# A helical minibinder against a phage tail assembly protein

The surface that the binder covers on this phage tail assembly protein from Oligoflexus sp. is largely helical, with a patch of aliphatic and aromatic side chains bordered by charged residues. The binder, an 80-residue miniprotein, lays its first helix across the patch and its second against a neighbouring helix and loop.

Target sequence: MEIKLKWPFEHEGTRYESIKVPDYIQVGHRRIYAKSKDLEKEDAGITLCAALCEIPEAAFDRLSLDDFEKLTGAVRDLFNSAGQKKQKSQPKKETSRGS

Starting binder sequence: SNSLSASIAEQGARLVLDLAKVIIIQYLQEGDEDEAREVVKDAKKFVRKLGSKELAEAFRRDVKAILKENGSDIDYDEVQ

Modelled complex:
Amino acid sequence: MEIKLKWPFEHEGTRYESIKVPDYIQVGHRRIYAKSKDLEKEDAGITLCAALCEIPEAAFDRLSLDDFEKLTGAVRDLFNSAGQKKQKSQPKKETSRGS
Amino acid sequence: SNSLSASIAEQGARLVLDLAKVIIIQYLQEGDEDEAREVVKDAKKFVRKLGSKELAEAFRRDVKAILKENGSDIDYDEVQ
């Protein structure tokens, strides 16, 4: 999933116009949690998001607040969908209602 | 130290807790009860550092539900 930035920025010669959020949680993403849980609350979310999206933390500091909130919303949606869909293998579109 | 900075920290902390819940579910579904217990232990330590009783109570409620729904014998309140 790609998040288009309202306020693009440059960092160390790279221009960031969008940020890619993974479509699903991989085994390697467990290490991101392990790293983030040991940080102070002020840093933990930034480290988590930067690692998940594979961008440098220093570049992440240049995000606008609007784009930060858009990105964290998308990451939260990713985590919520991962927690729900792992419980069930079948689609919830199964409707046996006789109306 | 302003309210905006506190909001950013809170949003980030919620994401860490949300990821912890995903990982707990994954380990439980894989049958890795010891690994799930370790994630619960680490997450409890993290949430205590946040200093938010609201987040701590919400996280406790959510994880207890996850453990029950996945048939785990892990007792959240017993994990240290």
């Amino acid at each position: 999933m790609e998040i288009k930035l309202k306020w693009p920025f440059e960092h160390e010669g790279t221009r960031y116009e969008s940020i890619k959020v993974p479509d699903y949680i991989q085994v390697g993403h467990r290490r991101i949690y392990a790293k983030s849980k040991d940080l102070e609350k002020e840093d933990a979310g930034i480290t988590l998001c930067a690692a998940l999206c594979e961008i440098p933390e220093a570049a992440f500091d240049r995000l606008s607040l609007d784009d930060f909130e858009k990105l964290t919303g998308a990451v939260r949606d990713l985590f919520n969908s991962a927690g729900q869909k792992k419980q069930k293998s079948q689609p919830k579109k199964e409707t046996s209602r006789g109306s | 130290s302003n309210s905006l900075s506190a909001s950013i920290a809170e949003q980030g902390a919620r994401l860490v807790l949300d990821l912890a819940k995903v990982i707990i579910i994954q380990y439980l579904q894989e049958g890795d009860e010891d690994e799930a217990r370790e994630v619960v232990k680490d997450a409890k330590k993290f949430v205590r550092k946040l200093g938010s009783k609201e987040l701590a109570e919400a996280f406790r409620r959510d994880v207890k539900a996850i453990l029950k729904e996945n048939g785990s014998d892990i007792d959240y309140d017993e994990v240290q």

Every structure and binding outcome here is computed, and none has been measured. Each mutant is compared with its parent, the best design up to that point, and its substitutions are carried forward only if it scores higher.

## 1. L4K/L15P/D32R

The L4K/L15P/D32R mutant scores below the starting design. In the binder's first helix, Leu15 rests on target Thr72, Val75 and Arg76, whereas proline reaches only Arg76 and may also strain the helix. In the binder's loops, Lys4 gives up the leucine's contact with target Leu65, and Arg32 brings a positive charge near target Arg30. Proline is a plausible culprit, but its effect is not isolated.

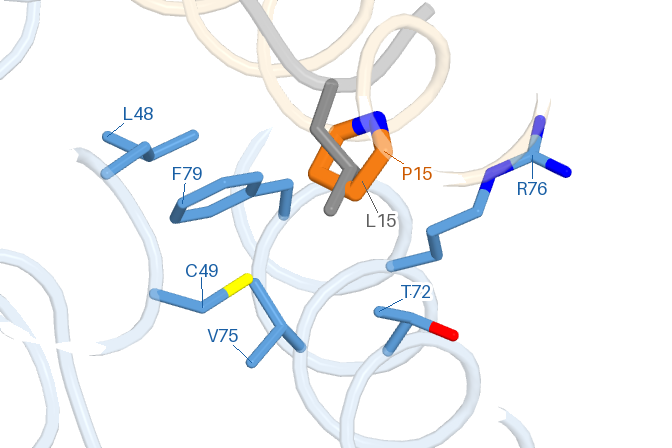
L15P beside target Thr72, Val75 and Arg76, with the old side chain gray, the new one orange and target residues blue. Each close-up shows one of several predicted models, with close polar atoms joined by dashes; the text follows the consensus of the predictions, so the two can differ.

## 2. L19M/V39K/L50F

L19M/V39K/L50F underperforms the parent in silico. Binder Met19 keeps the leucine's contacts with target Tyr33, Leu48 and Phe79 and adds His29. In the second helix, Lys39 and Phe50 still touch target Tyr33 and Lys41, respectively, but their backbone hydrogen bonds to those residues disappear. The extra packing may not repay that loss.

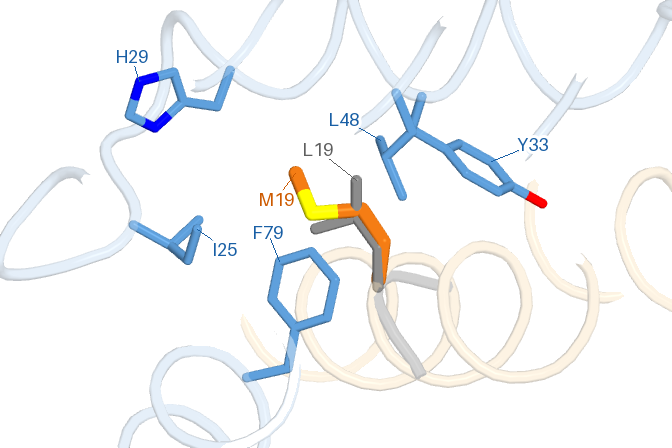
L19M among target His29, Tyr33, Leu48 and Phe79.

## 3. L19I/A20V/L50G

With L19I/A20V/L50G, predicted binding is far weaker. Binder Ile19 retains target Leu48 and Phe79 but loses Tyr33. Val20 meets that tyrosine as alanine did, while binder Val16 parts from it, suggesting that the new β-branched side chains fit poorly around the ring. Gly50, lacking a side chain, only grazes target Lys41 and makes no hydrogen bond to it.

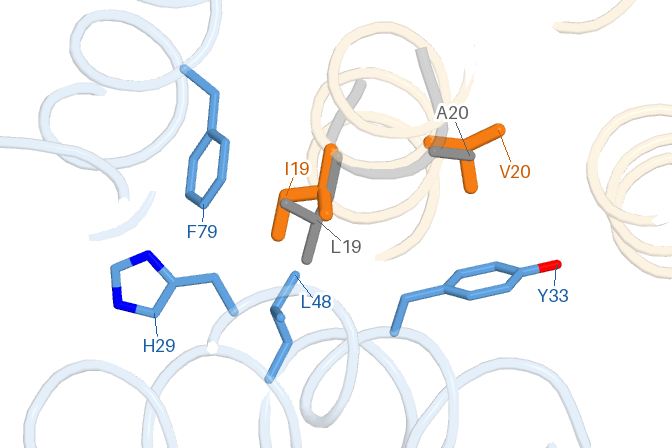
L19I and A20V with target Tyr33, Leu48 and Phe79.

## 4. L15R/V16L/F46I

The L15R/V16L/F46I mutant is predicted to bind more weakly than the parent. Binder Arg15 keeps the leucine's partners and adds target Cys49, but places its charge near target Arg76. Leu16 extends to target Ser36, while Ile46 loses the phenylalanine's hold on target Lys37 and Ala44. Both repulsion and lost aromatic packing could contribute.

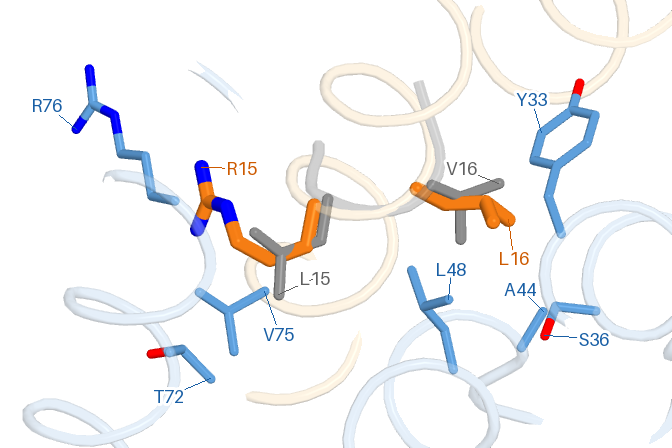
L15R and V16L facing target Tyr33, Ser36, Leu48 and Arg76.

## 5. L15F/L19I

Pairing L15F with L19I gives a mutant that scores below the parent. The ring of binder Phe15 reaches target Leu48, Cys49 and Leu52 but leaves Arg76, and Ile19 exchanges target Tyr33 for target Ile25 and Leu52. The binder shifts on the surface, and its Phe46 separates from target Lys37. The new hydrophobic contacts seem to come at the expense of the original fit.

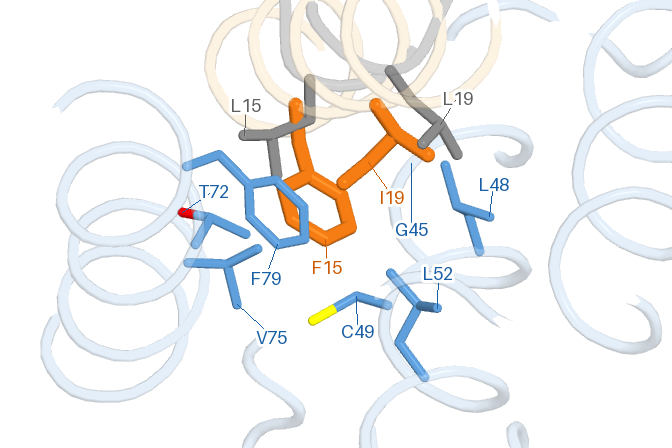
L15F and L19I against target Leu48, Cys49, Leu52 and Phe79.

## 6. V16L/A43F/L50W

In silico, V16L/A43F/L50W underperforms the parent. Binder Leu16 trades target Tyr33 for Ser36. Phe43 and Trp50 lie against target Tyr33 and Lys41, respectively, without the backbone hydrogen bonds of their predecessors, and binder Ala20 and Phe46 lose contacts too. The larger side chains may prop the helices away from the target.

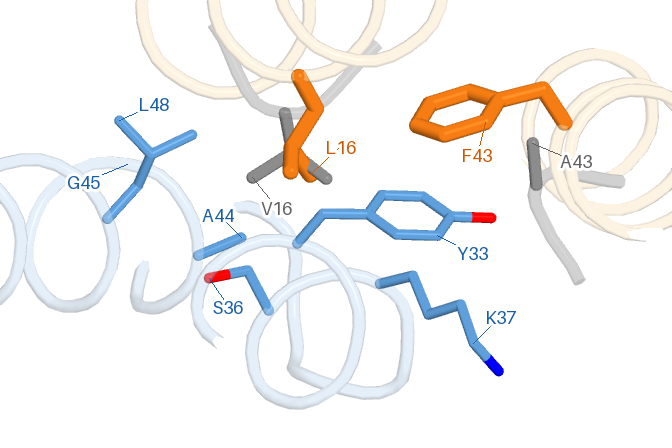
V16L and A43F near target Tyr33, Ser36 and Ala44.

## 7. G12N/I23W/I25T

G12N/I23W/I25T scores far below the parent. No reliable complex is predicted, so only the old contacts offer clues. Along the parent's first helix, Gly12 brushes target Gly45, Ile23 sits against target Arg30 and Tyr33, and Ile25 meets target Gly83. There may be too little room for asparagine or tryptophan.

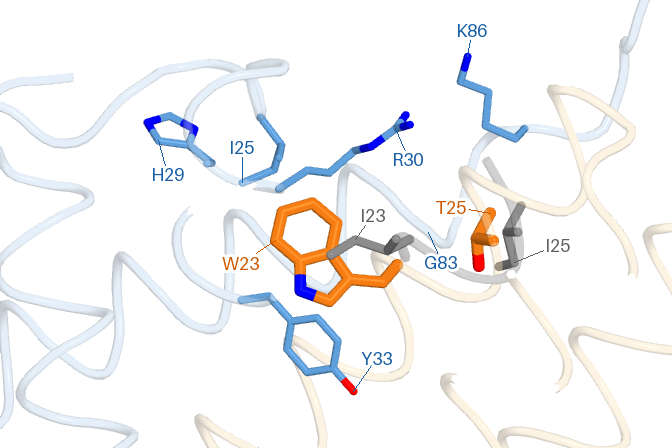
I23W and I25T with target Arg30, Tyr33 and Gly83.

## 8. Q26E/K49R/L50V

The Q26E/K49R/L50V mutant is predicted to bind more tightly and becomes the parent. Where binder Gln26 offered a hydrogen bond to target Arg30, glutamate forms salt bridges with Arg30 and Lys86 and a hydrogen bond with His29. A carboxylate appears well matched to this basic cluster. Binder Arg49 keeps the lysine's hydrogen bond to the target backbone at Leu39 and also reaches it at Lys37, while Val50 preserves the contacts with target Lys41. The gain belongs to the set as a whole.

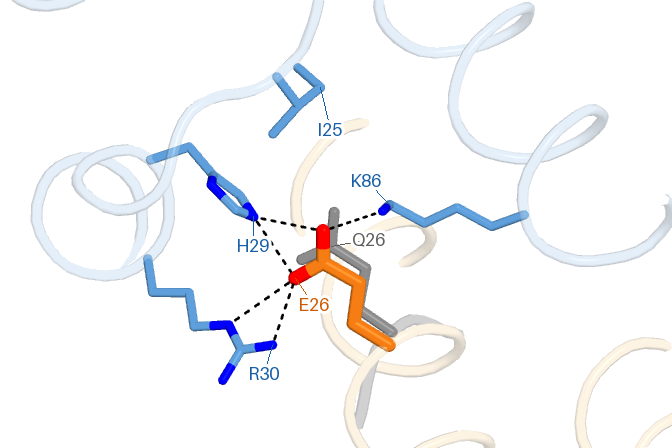
Q26E among target His29, Arg30 and Lys86.

## 9. D18E/E30R

D18E/E30R underperforms the new parent by a wide margin in silico. In that parent's first helix, Asp18 forms a salt bridge with target Arg76, as does Glu30 with target Arg30. Both bridges vanish: the longer Glu18 retains only its packing against target Phe79, and the binder's new arginine confronts the target's Arg30. Turning attraction into repulsion probably explains part of the drop.

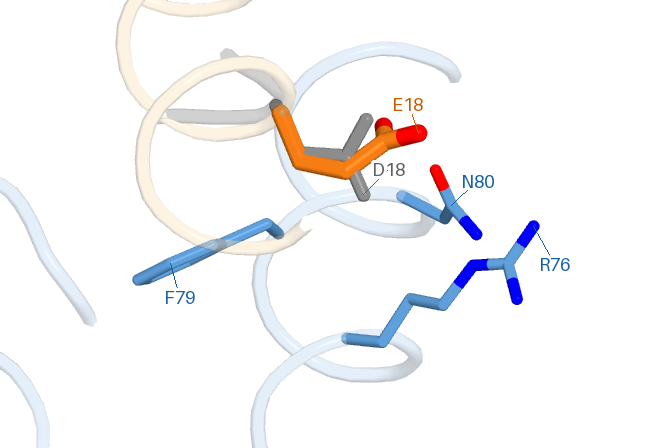
D18E beside target Arg76, Phe79 and Asn80.

## 10. L15Y/E26A

Predicted binding is much weaker for L15Y/E26A, and the mutant cannot be placed on the target with confidence. Alanine cannot make the salt bridges from binder Glu26 to target Arg30 and Lys86. Tyrosine brings a large ring and a hydroxyl where binder Leu15 fitted against target Thr72, Val75 and Arg76. Either change could be responsible.

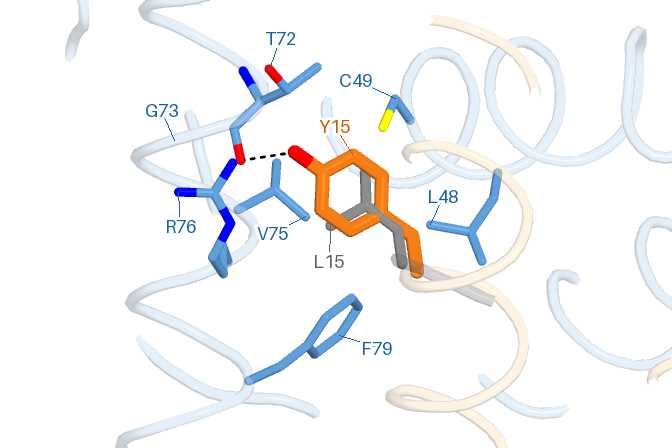
L15Y with target Leu48, Thr72, Val75 and Arg76.

## 11. L4K/A43S

L4K/A43S outperforms the parent in silico, and both substitutions are carried forward. Binder Ser43 keeps the backbone hydrogen bond to target Tyr33 and adds another through its hydroxyl, with little extra bulk. Lys4 lightly touches target Glu69, where this parent's leucine had no stable partner, and binder Leu15 gains target Leu48. The serine offers the clearer explanation, although it is not tested alone.

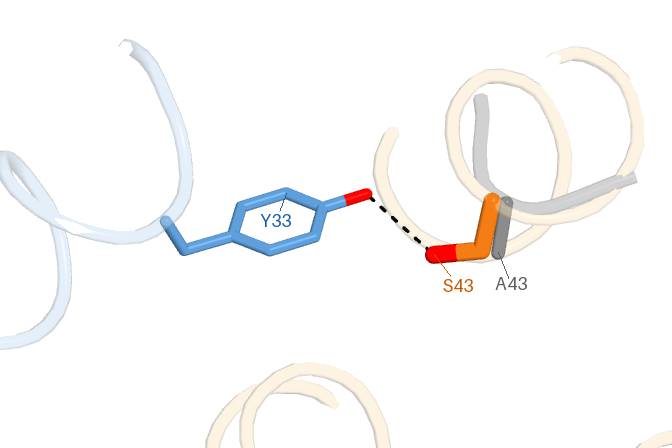
A43S next to target Tyr33.

## 12. G12A/D42Y

The G12A/D42Y mutant scores far below the parent and yields no dependable model of the complex. Replacing binder Asp42 removes the charge that paired with target Lys37. Binder Gly12 lies close to target Gly45, where even a methyl group might obstruct the approach of the helices. That reading also fits the mutant containing G12N, but neither isolates the glycine.

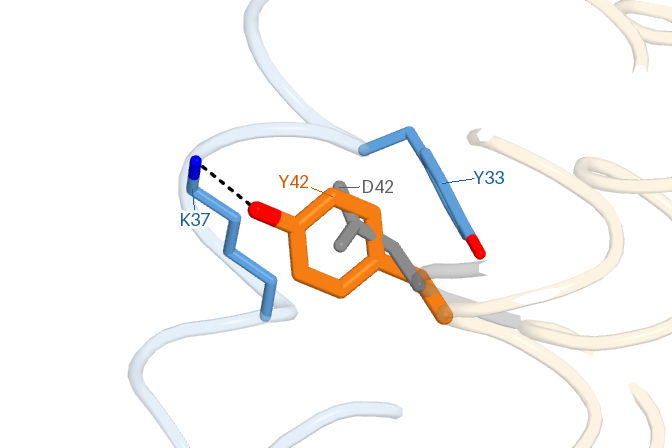
D42Y beside target Tyr33 and Lys37.

## 13. Q11H/D42N/V50L

Q11H/D42N/V50L is predicted to bind more weakly. Binder His11 lies against target Glu69 and Thr72 without the glutamine's hydrogen bond to Thr72. Asn42 still touches target Lys37 but, being neutral, forms no salt bridge. Since Leu50 meets target Lys41 just as valine does, the lost polar interactions are the likelier cause.

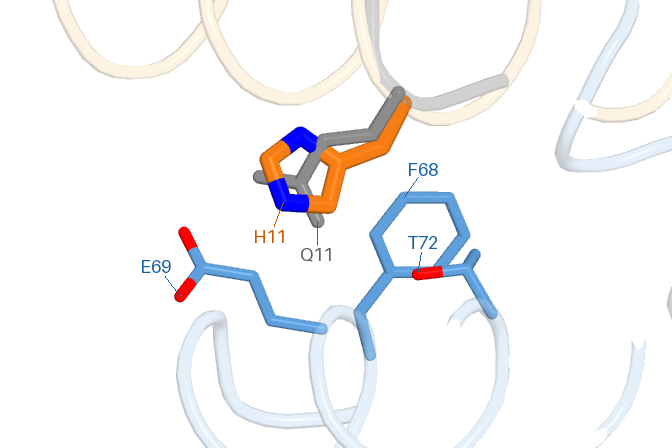
Q11H near target Phe68, Glu69 and Thr72.

## 14. L15F/I25V

The parent outperforms L15F/I25V in silico. Binder Phe15 keeps the leucine's partners and adds target Cys49 and Phe79, yet binder Val16, Leu19 and Val22 lose their respective contacts with target Lys37, His29 and Phe79. Shortening binder Ile25 to valine leaves only a glancing touch on target Lys86 and none on Gln87. As in mutant 5, the ring may unsettle the surrounding packing.

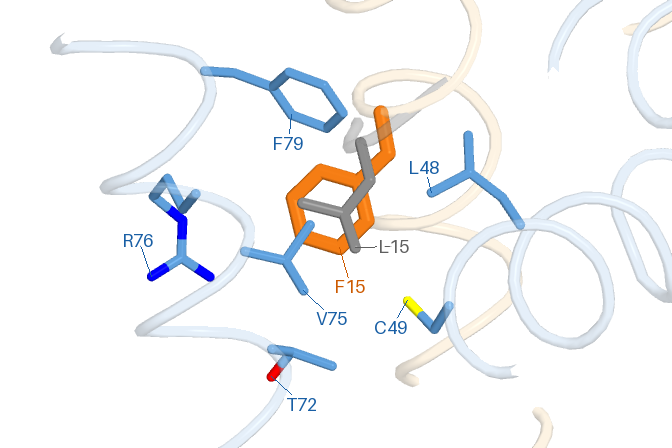
L15F among target Leu48, Cys49, Val75 and Phe79.

## 15. D18S/D42E/S43T

D18S/D42E/S43T scores about level with the parent, which is retained. Binder Ser18 exchanges the salt bridge with target Arg76 for a hydrogen bond to Asn80. Glu42 maintains the bridge to target Lys37 but approaches the like charge of Asp38. Thr43 holds target Tyr33 through its hydroxyl, without the backbone bond. Binder Val16 and Val50 also lose some packing, so the contacts do not fully explain the tie.

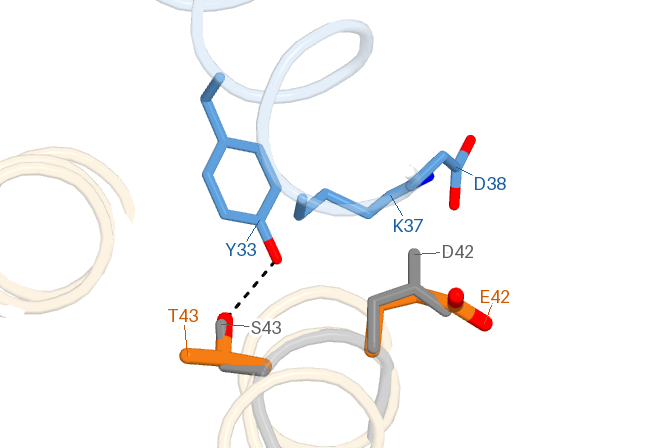
D42E and S43T with target Tyr33, Lys37 and Asp38.

## 16. G31S/V39I/R49K

G31S/V39I/R49K leaves predicted binding essentially unchanged, and the parent stays. Binder position 31, in a loop, has no lasting target contact as either residue. Ile39 rests on target Tyr33 without the valine's backbone hydrogen bond, so that bond seems dispensable here. Lys49 bonds to the target backbone at Asp38 and Leu39 instead of Lys37 and Leu39, suggesting that either long, basic side chain can serve.

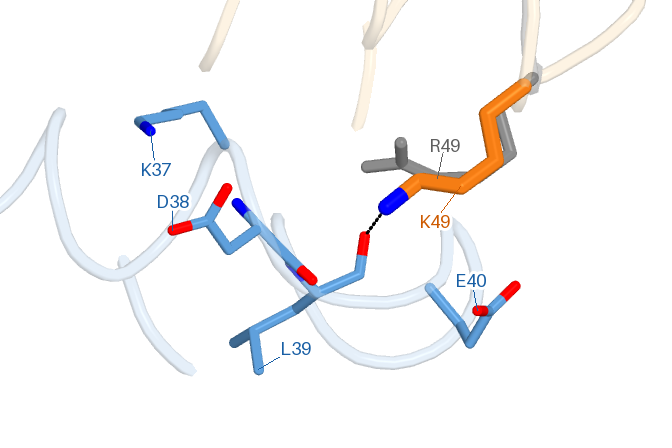
R49K alongside target Lys37, Asp38 and Leu39.

## 17. K4Y/V39L

K4Y/V39L falls far below the parent in score. Binder Tyr4 settles on target Leu65 in place of the lysine's light touch on Glu69. Leu39 still contacts target Tyr33, but binder positions 39 and 43 both lose their backbone hydrogen bonds to it, and Leu15 parts from target Leu48. Given the tie with isoleucine, a β-branched shape at position 39 may matter, though an effect of Tyr4 cannot be excluded.

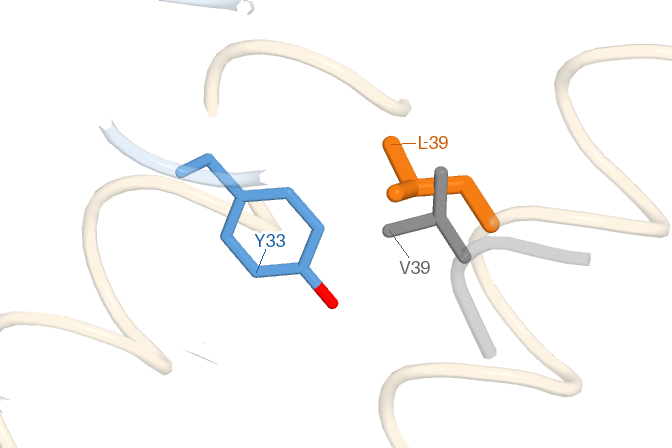
V39L against target Tyr33.

## 18. I8P/R14Q/E78L

The I8P/R14Q/E78L mutant scores above the parent and replaces it. Binder Gln14 stays against target Arg76 without the arginine's positive charge, which plausibly relieves repulsion. Pro8 keeps target Phe68 but loses Leu65, and it sits near the start of the first helix, where proline is generally easier to accommodate. Binder loop position 78 has no persistent target contact before or after. Nearer the interface, binder Gln11 swaps its hydrogen bond to target Thr72 for packing against Glu69. No single substitution can be credited.

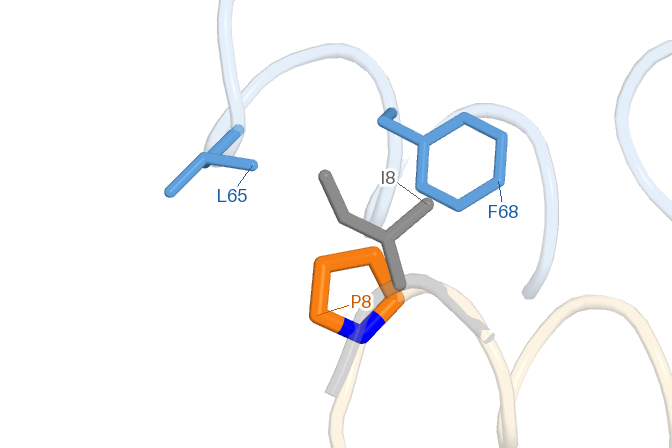
I8P beside target Leu65 and Phe68.

## 19. D18W/E30Q/R49L

D18W/E30Q/R49L is predicted to bind far more weakly than the parent, which is kept. The mutant's position on the target is uncertain, so its contacts cannot be read. In the parent's first helix, Asp18 and Glu30 form salt bridges with target Arg76 and Arg30, respectively, and neither tryptophan nor glutamine has the charge to replace them. In the second helix, a leucine side chain cannot supply the hydrogen bonds from binder Arg49 to the target backbone at Lys37 and Leu39. Removing these polar anchors together probably accounts for the drop, though the share of each is unknown.

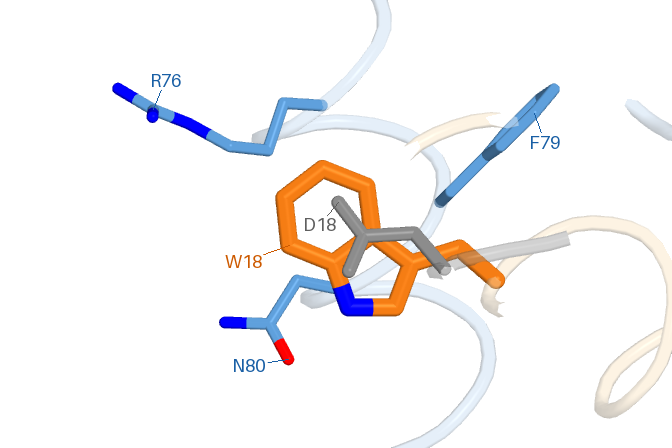
D18W near target Arg76, Phe79 and Asn80.

## What the target wants from a binder

Mutant 18 is the best design overall. It carries L4K/I8P/R14Q/Q26E/A43S/K49R/L50V/E78L, scores far above the starting design and has a confidently predicted interface.

Final binder sequence: SNSKSASPAEQGAQLVLDLAKVIIIEYLQEGDEDEAREVVKDSKKFVRRVGSKELAEAFRRDVKAILKENGSDIDYDLVQ

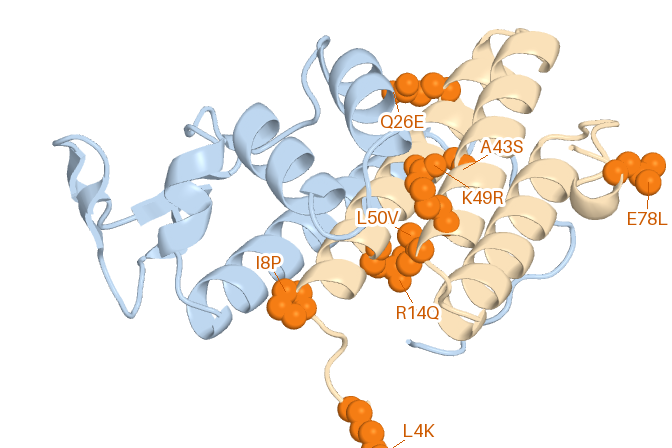
The final complex, with the target pale blue, the binder pale orange and side chains that differ from the start as orange spheres.

Because every mutant combines substitutions, preferences at single positions remain inferences. At the centre, the predictions favor modest aliphatic side chains: binder Leu15, Val16, Leu19, Ala20, Val22 and Ile23 cover the patch around target Tyr33, Leu48, Val75 and Phe79, with Gly12 probably allowing a close approach. On the binder's second helix, they favor valine or isoleucine at 39 and a small hydroxyl side chain at 43, both facing target Tyr33, and retain Phe46 against target Lys37 and Ala44.

Around the edge, the predictions favor complementary charge. Binder Glu26 and Glu30 answer target Arg30, with Glu26 also reaching Lys86, and an acid at binder position 42 pairs with target Lys37. Near target Arg76, a neutral residue suits binder position 14 and aspartate or serine suits 18. Arginine or lysine at binder position 49 supplies hydrogen bonds to the target backbone.

The predictions disfavor positive charge near target Arg30 or Arg76, removal of the binder's acids at 26, 30 or 42, proline in the middle of the first helix, and added bulk at binder positions 12, 15, 16 or 43. On this surface, a larger side chain that touches more of the target often accompanies weaker predicted binding.